Designing an antibody against a Methylocaldum marinum decarboxylase domain

An aspartate sat on a beta strand in the middle of this site, flanked by a leucine and a valine, so that a negative charge lay between two greasy side chains. The target was the Orn/Lys/Arg decarboxylase major region from Methylocaldum marinum, possibly a single domain of the protein, and the binder was an antibody Fv. All structures and binding effects here were computed, and none was measured.

Target sequence: MEDRKRTTEARILSHFPEVRTKVLASPEFAAWLSSLTALDVDGETLYLRGGDMLRDKDQVIFEWARQHGLLTDAAISRAMKAEDE

Starting antibody: VH: QVQLQESGPGLVKPSETLSLTCTVSGGSISSSKYFWGWIRQPPGKGLEWIGSIHYSGSTYYNPSLKSRVTISVDTSKNQFSLKMNSMTAADTAVYYCARVGTIRLVLDEDRLPVGPVYWGQGTLVTVSS VL: QSALTQPPSVSGAPGQRVAISCTGSSASIGPDSFVHWYQQLPRTAPKLLIYGTSRLRSGVPDRFSGSQSGTSASLVITGLQPEDEADYFCQSFDSSLSALVFGTGTKVTVL

The predicted pose of the binder on its target:
Amino acid sequence: MEDRKRTTEARILSHFPEVRTKVLASPEFAAWLSSLTALDVDGETLYLRGGDMLRDKDQVIFEWARQHGLLTDAAISRAMKAEDE
Amino acid sequence: QVQLQESGPGLVKPSETLSLTCTVSGGSISSSKYFWGWIRQPPGKGLEWIGSIHYSGSTYYNPSLKSRVTISVDTSKNQFSLKMNSMTAADTAVYYCARVGTIRLVLDEDRLPVGPVYWGQGTLVTVSS
Amino acid sequence: QSALTQPPSVSGAPGQRVAISCTGSSASIGPDSFVHWYQQLPRTAPKLLIYGTSRLRSGVPDRFSGSQSGTSASLVITGLQPEDEADYFCQSFDSSLSALVFGTGTKVTVL
Repeated sequence: MEDRKRTTEARILSHFPEVRTKVLASPEFAAWLSSLTALDVDGETLYLRGGDMLRDKDQVIFEWARQHGLLTDAAISRAMKAEDE
Repeated sequence: QVQLQESGPGLVKPSETLSLTCTVSGGSISSSKYFWGWIRQPPGKGLEWIGSIHYSGSTYYNPSLKSRVTISVDTSKNQFSLKMNSMTAADTAVYYCARVGTIRLVLDEDRLPVGPVYWGQGTLVTVSS
Repeated sequence: QSALTQPPSVSGAPGQRVAISCTGSSASIGPDSFVHWYQQLPRTAPKLLIYGTSRLRSGVPDRFSGSQSGTSASLVITGLQPEDEADYFCQSFDSSLSALVFGTGTKVTVL
């Protein structure tokens, strides 16, 4: 799995390790994550979001962080600019 | 990485019972996330799922084979097994063991098997007098 | 007893696109179903290529893709390569049987 291409969400989150830590520590996030249909196939858990869209853990962390004000559009834009350098 | 290896006899006489064992290494059979399954393939033909077991005891069998198939798990040996009674020439096939993915529905429900992911090398079982 | 229906064979020249259909019922391929695809090279065990209908397994080239519509699924190979010559099987869970079901298999020939 080490050669898997990282998602845009995973790359953005790498600029905000404190956000990842805060989301993972949240009992509300844990409860929400437990409420999702989960698929375990190849050593990775994928979560069903909206229709048939499967998302990895970084993608659902990113979604939660944006929805709960932990990651702003301005911060995302700055991280995307830094990735382009 | 999980590895699976089939063991058992390659030749079975008609009407006798096939007994195969799959040894799991590189991972625990006691995983809540996976089923452990048997699939067979007659020479030159397609794949047929036989059945799958979760270490908790939850078991699913192919309805056409269920009356003569038993799958069991031995967590102390990290192994699972297949017994199939009343073998005939039609049961000649390569038998594979596999780790089978799962889906967990909301509300902490039991998991359902989804499909095999890691497969053993397969072992040919010939039914011949 | 119940199987998903696939064409017996498809062929294409290197670089071309081939598609393999997989047809089931509302119990085997429905709105909440996931279809998986396996490649089987001669004398080897099947290898998972696509799971969850469209998710590529790590290490699988992105010229492989999967989709589902109605009671059918499709595997598409673009940029066909000689090493893609193999048997391909679809697979799902049939809710009416409580059973994993495989497709009948498709031999892909590279011309």

HC and LC mark the antibody's heavy and light chains, each numbered sequentially, and residues without either label belong to the target. The aspartate was D40. In the starting model, HC CDR3 ran alongside it, making backbone hydrogen bonds to A38 and D40, while the light chain covered L46 and L54. A script chose the mutations, and each variant was compared with the template, the best design up to that point.

The first variant combined HC V117E, LC F34Y and LC R57Y. HC V117 had rested against V41 and D42, LC F34 against L54, and LC R57 had formed a salt bridge with D42. In this binder, the mutations reduced predicted binding. The complex could not be modelled reliably, but removing a positive partner of D42 while adding a negative neighbor plausibly created repulsion.

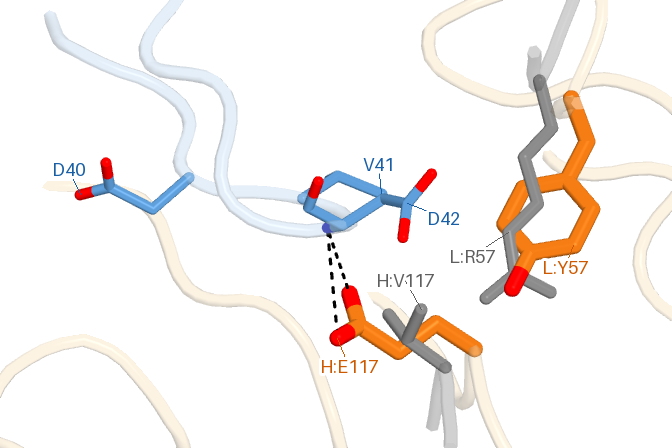
HC V117E and LC R57Y near D40, V41 and D42, with old side chains in gray, new ones in orange and target residues in blue. The close-ups each come from a single predicted structure, whose polar contacts are dashed; the text follows the consensus of the predictions, so the two can differ.

Next came HC R104K and HC V114I, both in CDR3. The arginine had hydrogen-bonded to the backbone of S34 and paired its own backbone with A38, and the valine had touched L39. Following these mutations, computed binding was essentially unaltered, and the template stayed. Lysine kept both bonds and added one to the L36 backbone, while isoleucine still met L39. Both swaps apparently preserved the relevant chemistry.

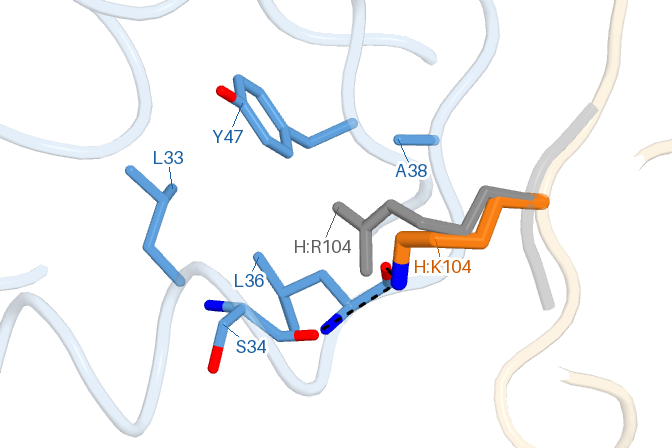
HC R104K with S34, L36 and A38.

HC G101K and HC L105D put charges into CDR3, where the glycine had grazed D40 and V41 and the leucine had grazed T37. The predicted outcome, relative to the template, was a large loss. No dependable binding geometry emerged. Burying lysine near V41 could be costly, as could bringing aspartate toward an acidic target.

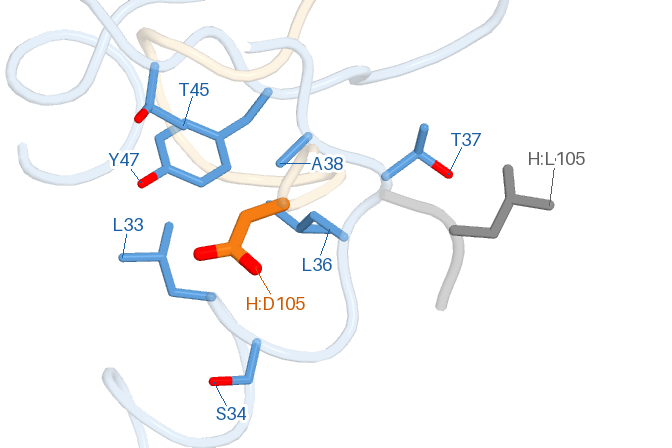
HC L105D, overlaid on the earlier design's pose, near L36, T37 and A38.

HC Y34L was paired with HC R104T. The CDR1 tyrosine had leaned on D40 and V41 and hydrogen-bonded to the G43 backbone, while the arginine reached the backbone of S34. The pair was expected to weaken binding. The antibody's placement became uncertain, perhaps because leucine has no hydroxyl and threonine is too short to reach as arginine did.

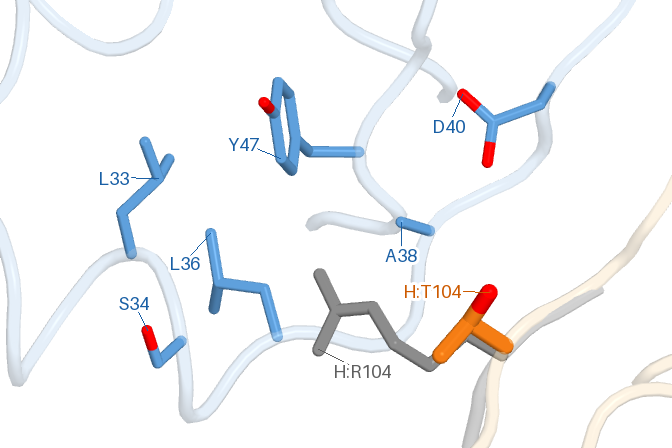
HC R104T near S34, L36 and A38.

Another variant carried HC T102N and LC G52F. The threonine had shared a backbone hydrogen bond with D40, and the CDR2 glycine had lain just within reach of L39 and L54. This variant was predicted to bind much worse. It gave no trustworthy structure, though a phenyl ring may simply not fit where glycine sat.

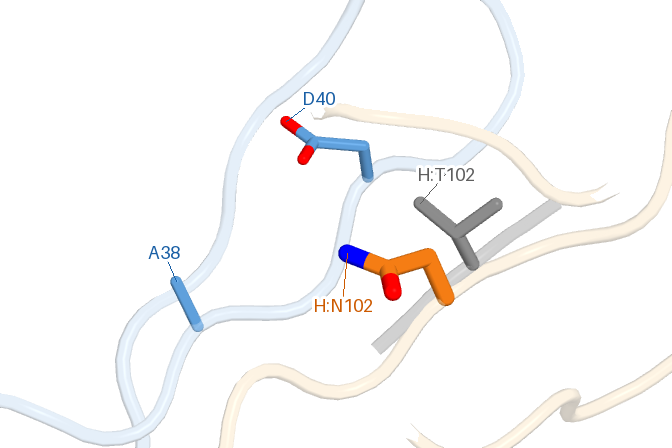
HC T102N beside A38 and D40.

HC T102V changed the same D40 partner, this time with HC L105R at the position skimming T37. These mutations lowered predicted binding. Valine kept the backbone bond, and the new arginine only brushed S35, L36 and T37. HC R104 left S34 to form a salt bridge with D40, while HC R111 and HC Y34 lost their contacts with that aspartate. This rearrangement may explain the loss.

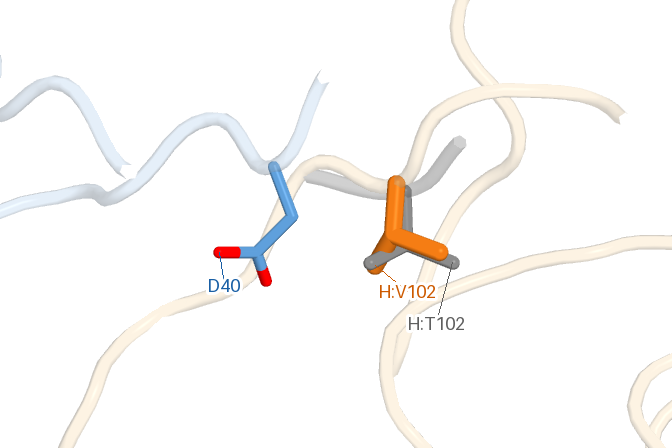
HC T102V beside D40.

HC R99I and LC R55N removed two arginines. The first had lightly touched V41 and G43. The second had lain against L46 and formed a salt bridge with E44, though close to the like charge of R4. After these mutations, computed binding was sharply reduced. With no credible pose to inspect, lost charge near the acidic turn and lost coverage of L46 were only possible explanations.

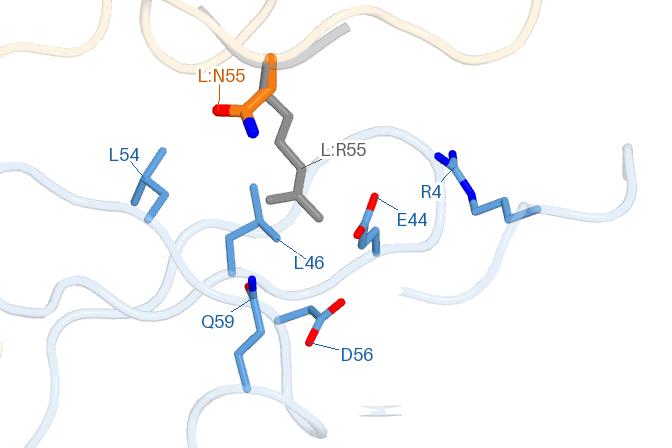
LC R55N near R4, E44, L46 and L54.

HC G101I came with LC S58Y, replacing the glycine near D40 and V41 and a serine that just reached D3 and R4. The modelled result was a large loss against the template. The binding geometry was unresolved. Isoleucine branches right beside the backbone and might have crowded the loop, or tyrosine might have been too bulky.

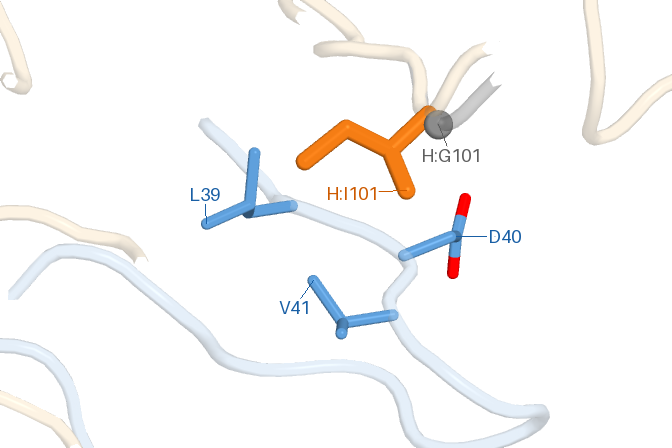
HC G101I near L39, D40 and V41.

HC R99D, LC F34V and LC Y51H were tried together. The arginine had skirted V41 and G43, the phenylalanine had covered L54, and the framework tyrosine had covered V41 and L46. The prediction was that they weakened binding. Aspartate found no lasting partner, valine met L39 instead of L54, and histidine kept only V41. The smaller light-chain residues probably left the target's leucines more exposed.

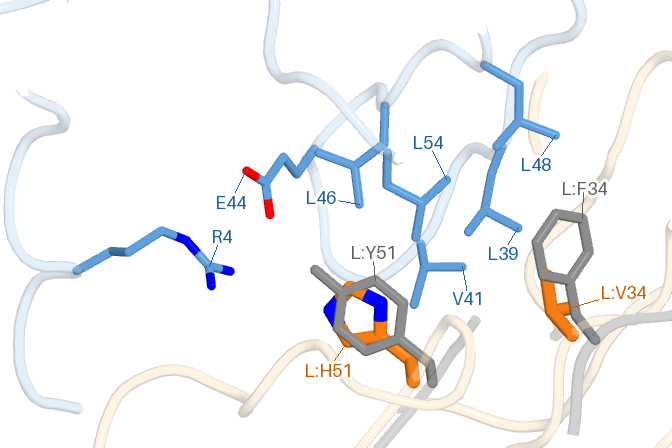
LC Y51H and LC F34V with L39, V41, L46 and L54.

HC R99L and HC R111S replaced the arginine near V41 and G43 and the one forming a salt bridge with D40. This variant probably bound worse, according to the prediction. Neither new residue held on to the target, HC Y34 slipped off D40, and HC R104 lost its bond to S34. Less positive charge facing the acidic site was a likely cause.

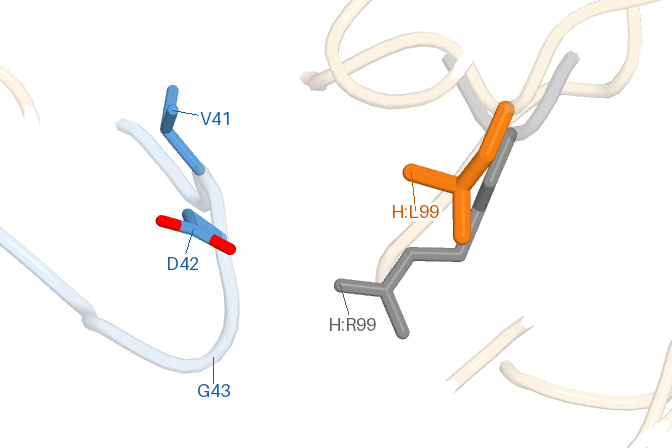
HC R99L near V41, D42 and G43.

HC R104K returned at the position bonded to S34 and A38, now with LC Y51N in place of the ring over V41 and L46. The combination reduced predicted binding. Lysine made the same bonds as in its earlier appearance, but asparagine touched only V41. Since lysine had been tolerated before, suspicion fell on uncovering L46, which histidine had also done.

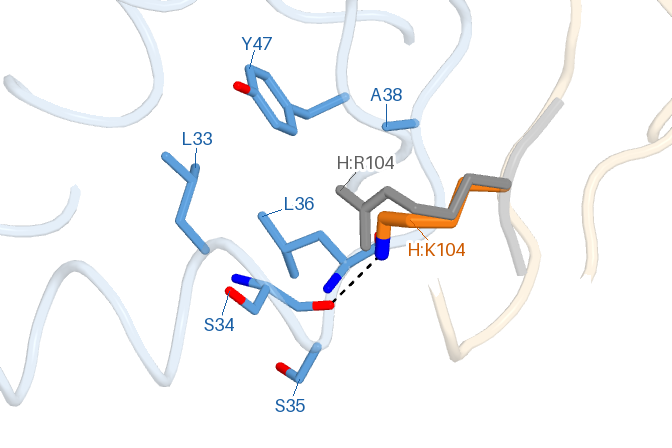
HC R104K with S34, L36 and A38.

The next variant combined HC G101M, LC R55W and LC S58A. The glycine and serine had made only glancing contacts, with D40 and V41 and with D3 and R4 respectively, while the arginine had engaged E44 and L46. Following these mutations, computed binding was enhanced, and the variant became the template. Methionine settled against L39 and V41, and alanine against D3. Tryptophan gave up the salt bridge but spread across R4, L46, L54, D56 and the target's own R55. HC R99 also gained a salt bridge with D42.

Methionine, being uncharged and unbranched, may have fitted where lysine and isoleucine could not. Tryptophan removed the repulsion with R4, as asparagine would have, but also supplied a broad surface. How the gain divided among the mutations was unknown.

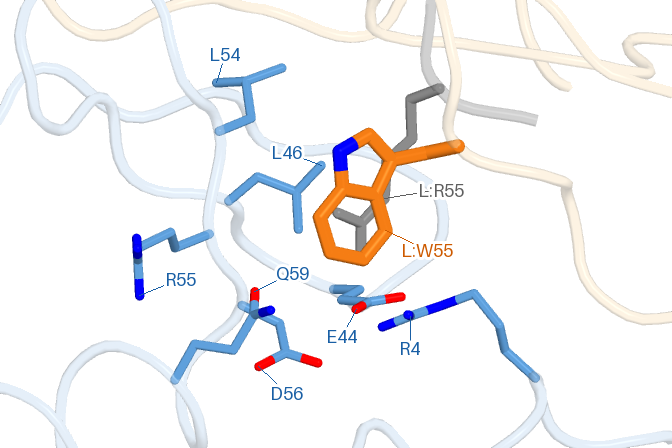
LC R55W with R4, L46, L54, target R55 and D56.

On this template, HC I103M and HC V106P changed two CDR3 residues that both rested on T37. The predicted outcome was a gain, and both were carried forward. Methionine stretched along T37, A38 and L39, proline lay against S35, and LC W55 added contact with T7 and a hydrogen bond to the L54 backbone. A flexible side chain probably followed the strand better, and proline may have steadied the loop.

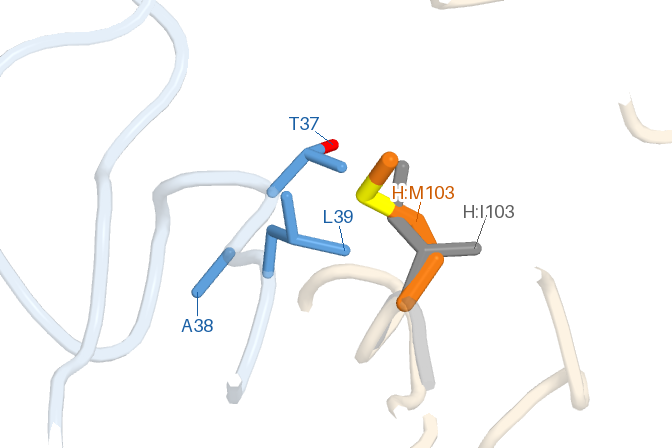
HC I103M along T37, A38 and L39.

HC R99K and HC D108P followed. The arginine now had its salt bridge with D42, whereas the aspartate had no consistent contact with the target. The pair was expected to strengthen binding, and this variant became the template. Neither new residue touched the target persistently, so contacts did not explain the gain. Lysine did retain the charge that earlier replacements had removed, and proline eliminated an acid and may have stiffened CDR3.

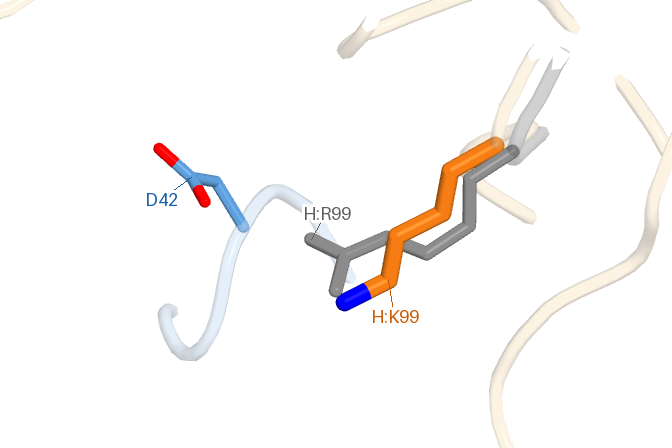
HC R99K near D42.

HC F35Y, LC P31D and LC A99S lay at the margins, where only the proline had even brushed the target, at G51 and D52. The variant was predicted to bind about equally well and was not kept. Aspartate just reached G51 and the other two stayed clear, so there was probably little to gain or lose.

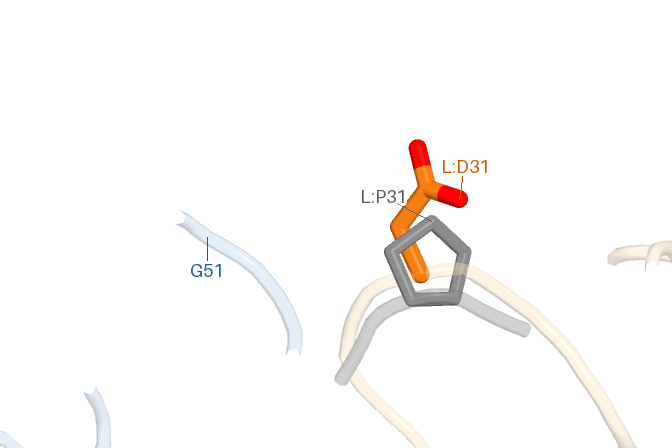
LC P31D near G51.

HC T102I and LC G52A altered the backbone partner of D40 and the glycine near L39 and L54. In this binder, they greatly reduced predicted binding. Isoleucine kept the backbone bond and pressed against D40, while alanine grazed L39, L46 and L54. However, HC Y34 stopped resting on D40 and V41, and HC M103 left A38. Extra bulk at either position may have pried the interface apart.

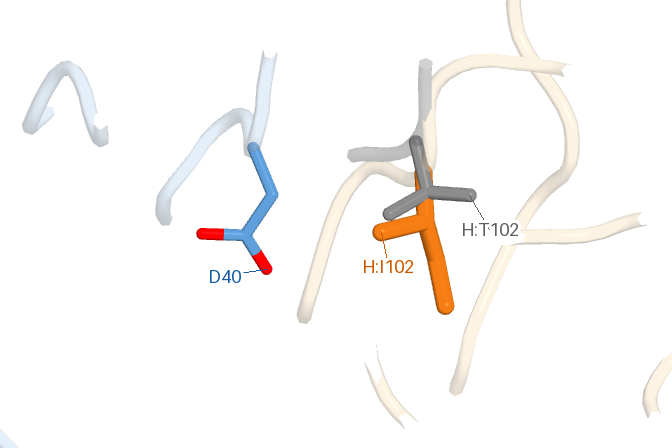
HC T102I beside D40.

The best design was therefore the one carrying HC R99K, G101M, I103M, V106P and D108P, with LC R55W and S58A. It was predicted to bind far better than the starting antibody, and its interface was modelled with confidence.

Final antibody: VH: QVQLQESGPGLVKPSETLSLTCTVSGGSISSSKYFWGWIRQPPGKGLEWIGSIHYSGSTYYNPSLKSRVTISVDTSKNQFSLKMNSMTAADTAVYYCAKVMTMRLPLPEDRLPVGPVYWGQGTLVTVSS VL: QSALTQPPSVSGAPGQRVAISCTGSSASIGPDSFVHWYQQLPRTAPKLLIYGTSWLRAGVPDRFSGSQSGTSASLVITGLQPEDEADYFCQSFDSSLSALVFGTGTKVTVL

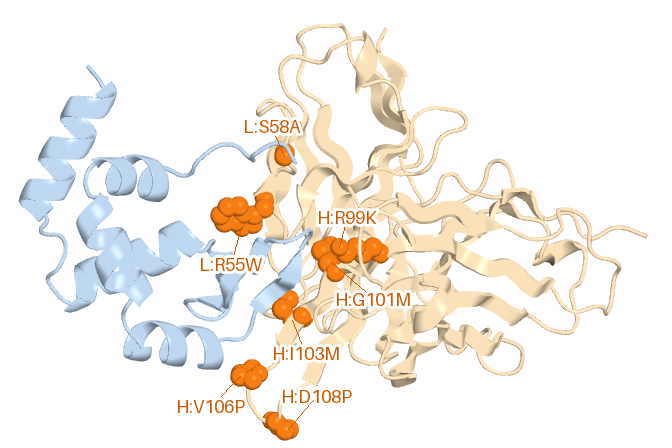
The final complex, with the target in pale blue, the antibody in pale orange and the changed side chains as orange spheres.

For this target, the predictions favored a CDR3 paired with the strand backbone at A38 and D40, through HC R104 and HC T102. They favored flexible hydrophobic side chains at HC 101 and 103 to cover T37 through V41, and a long basic residue at HC 104 to reach the backbone around S34. The acids suited positive or hydrogen-bonding partners, with HC K33, Y34 and R111 around D40, and HC Y118 and LC R57 at D42. A basic residue at HC 99 and prolines at HC 106 and 108 accompanied the best results. The leucine patch suited aromatic rings at LC 34, 51 and 55, with tryptophan at the last.

The predictions disfavored stripping positive charge from around D40 and D42, adding acids to CDR3, and shrinking the interface aromatics. Every variant that replaced HC T102 or enlarged LC G52 also fared worse. Because mutations always came in groups, these preferences were better supported as combinations than as rules for single positions.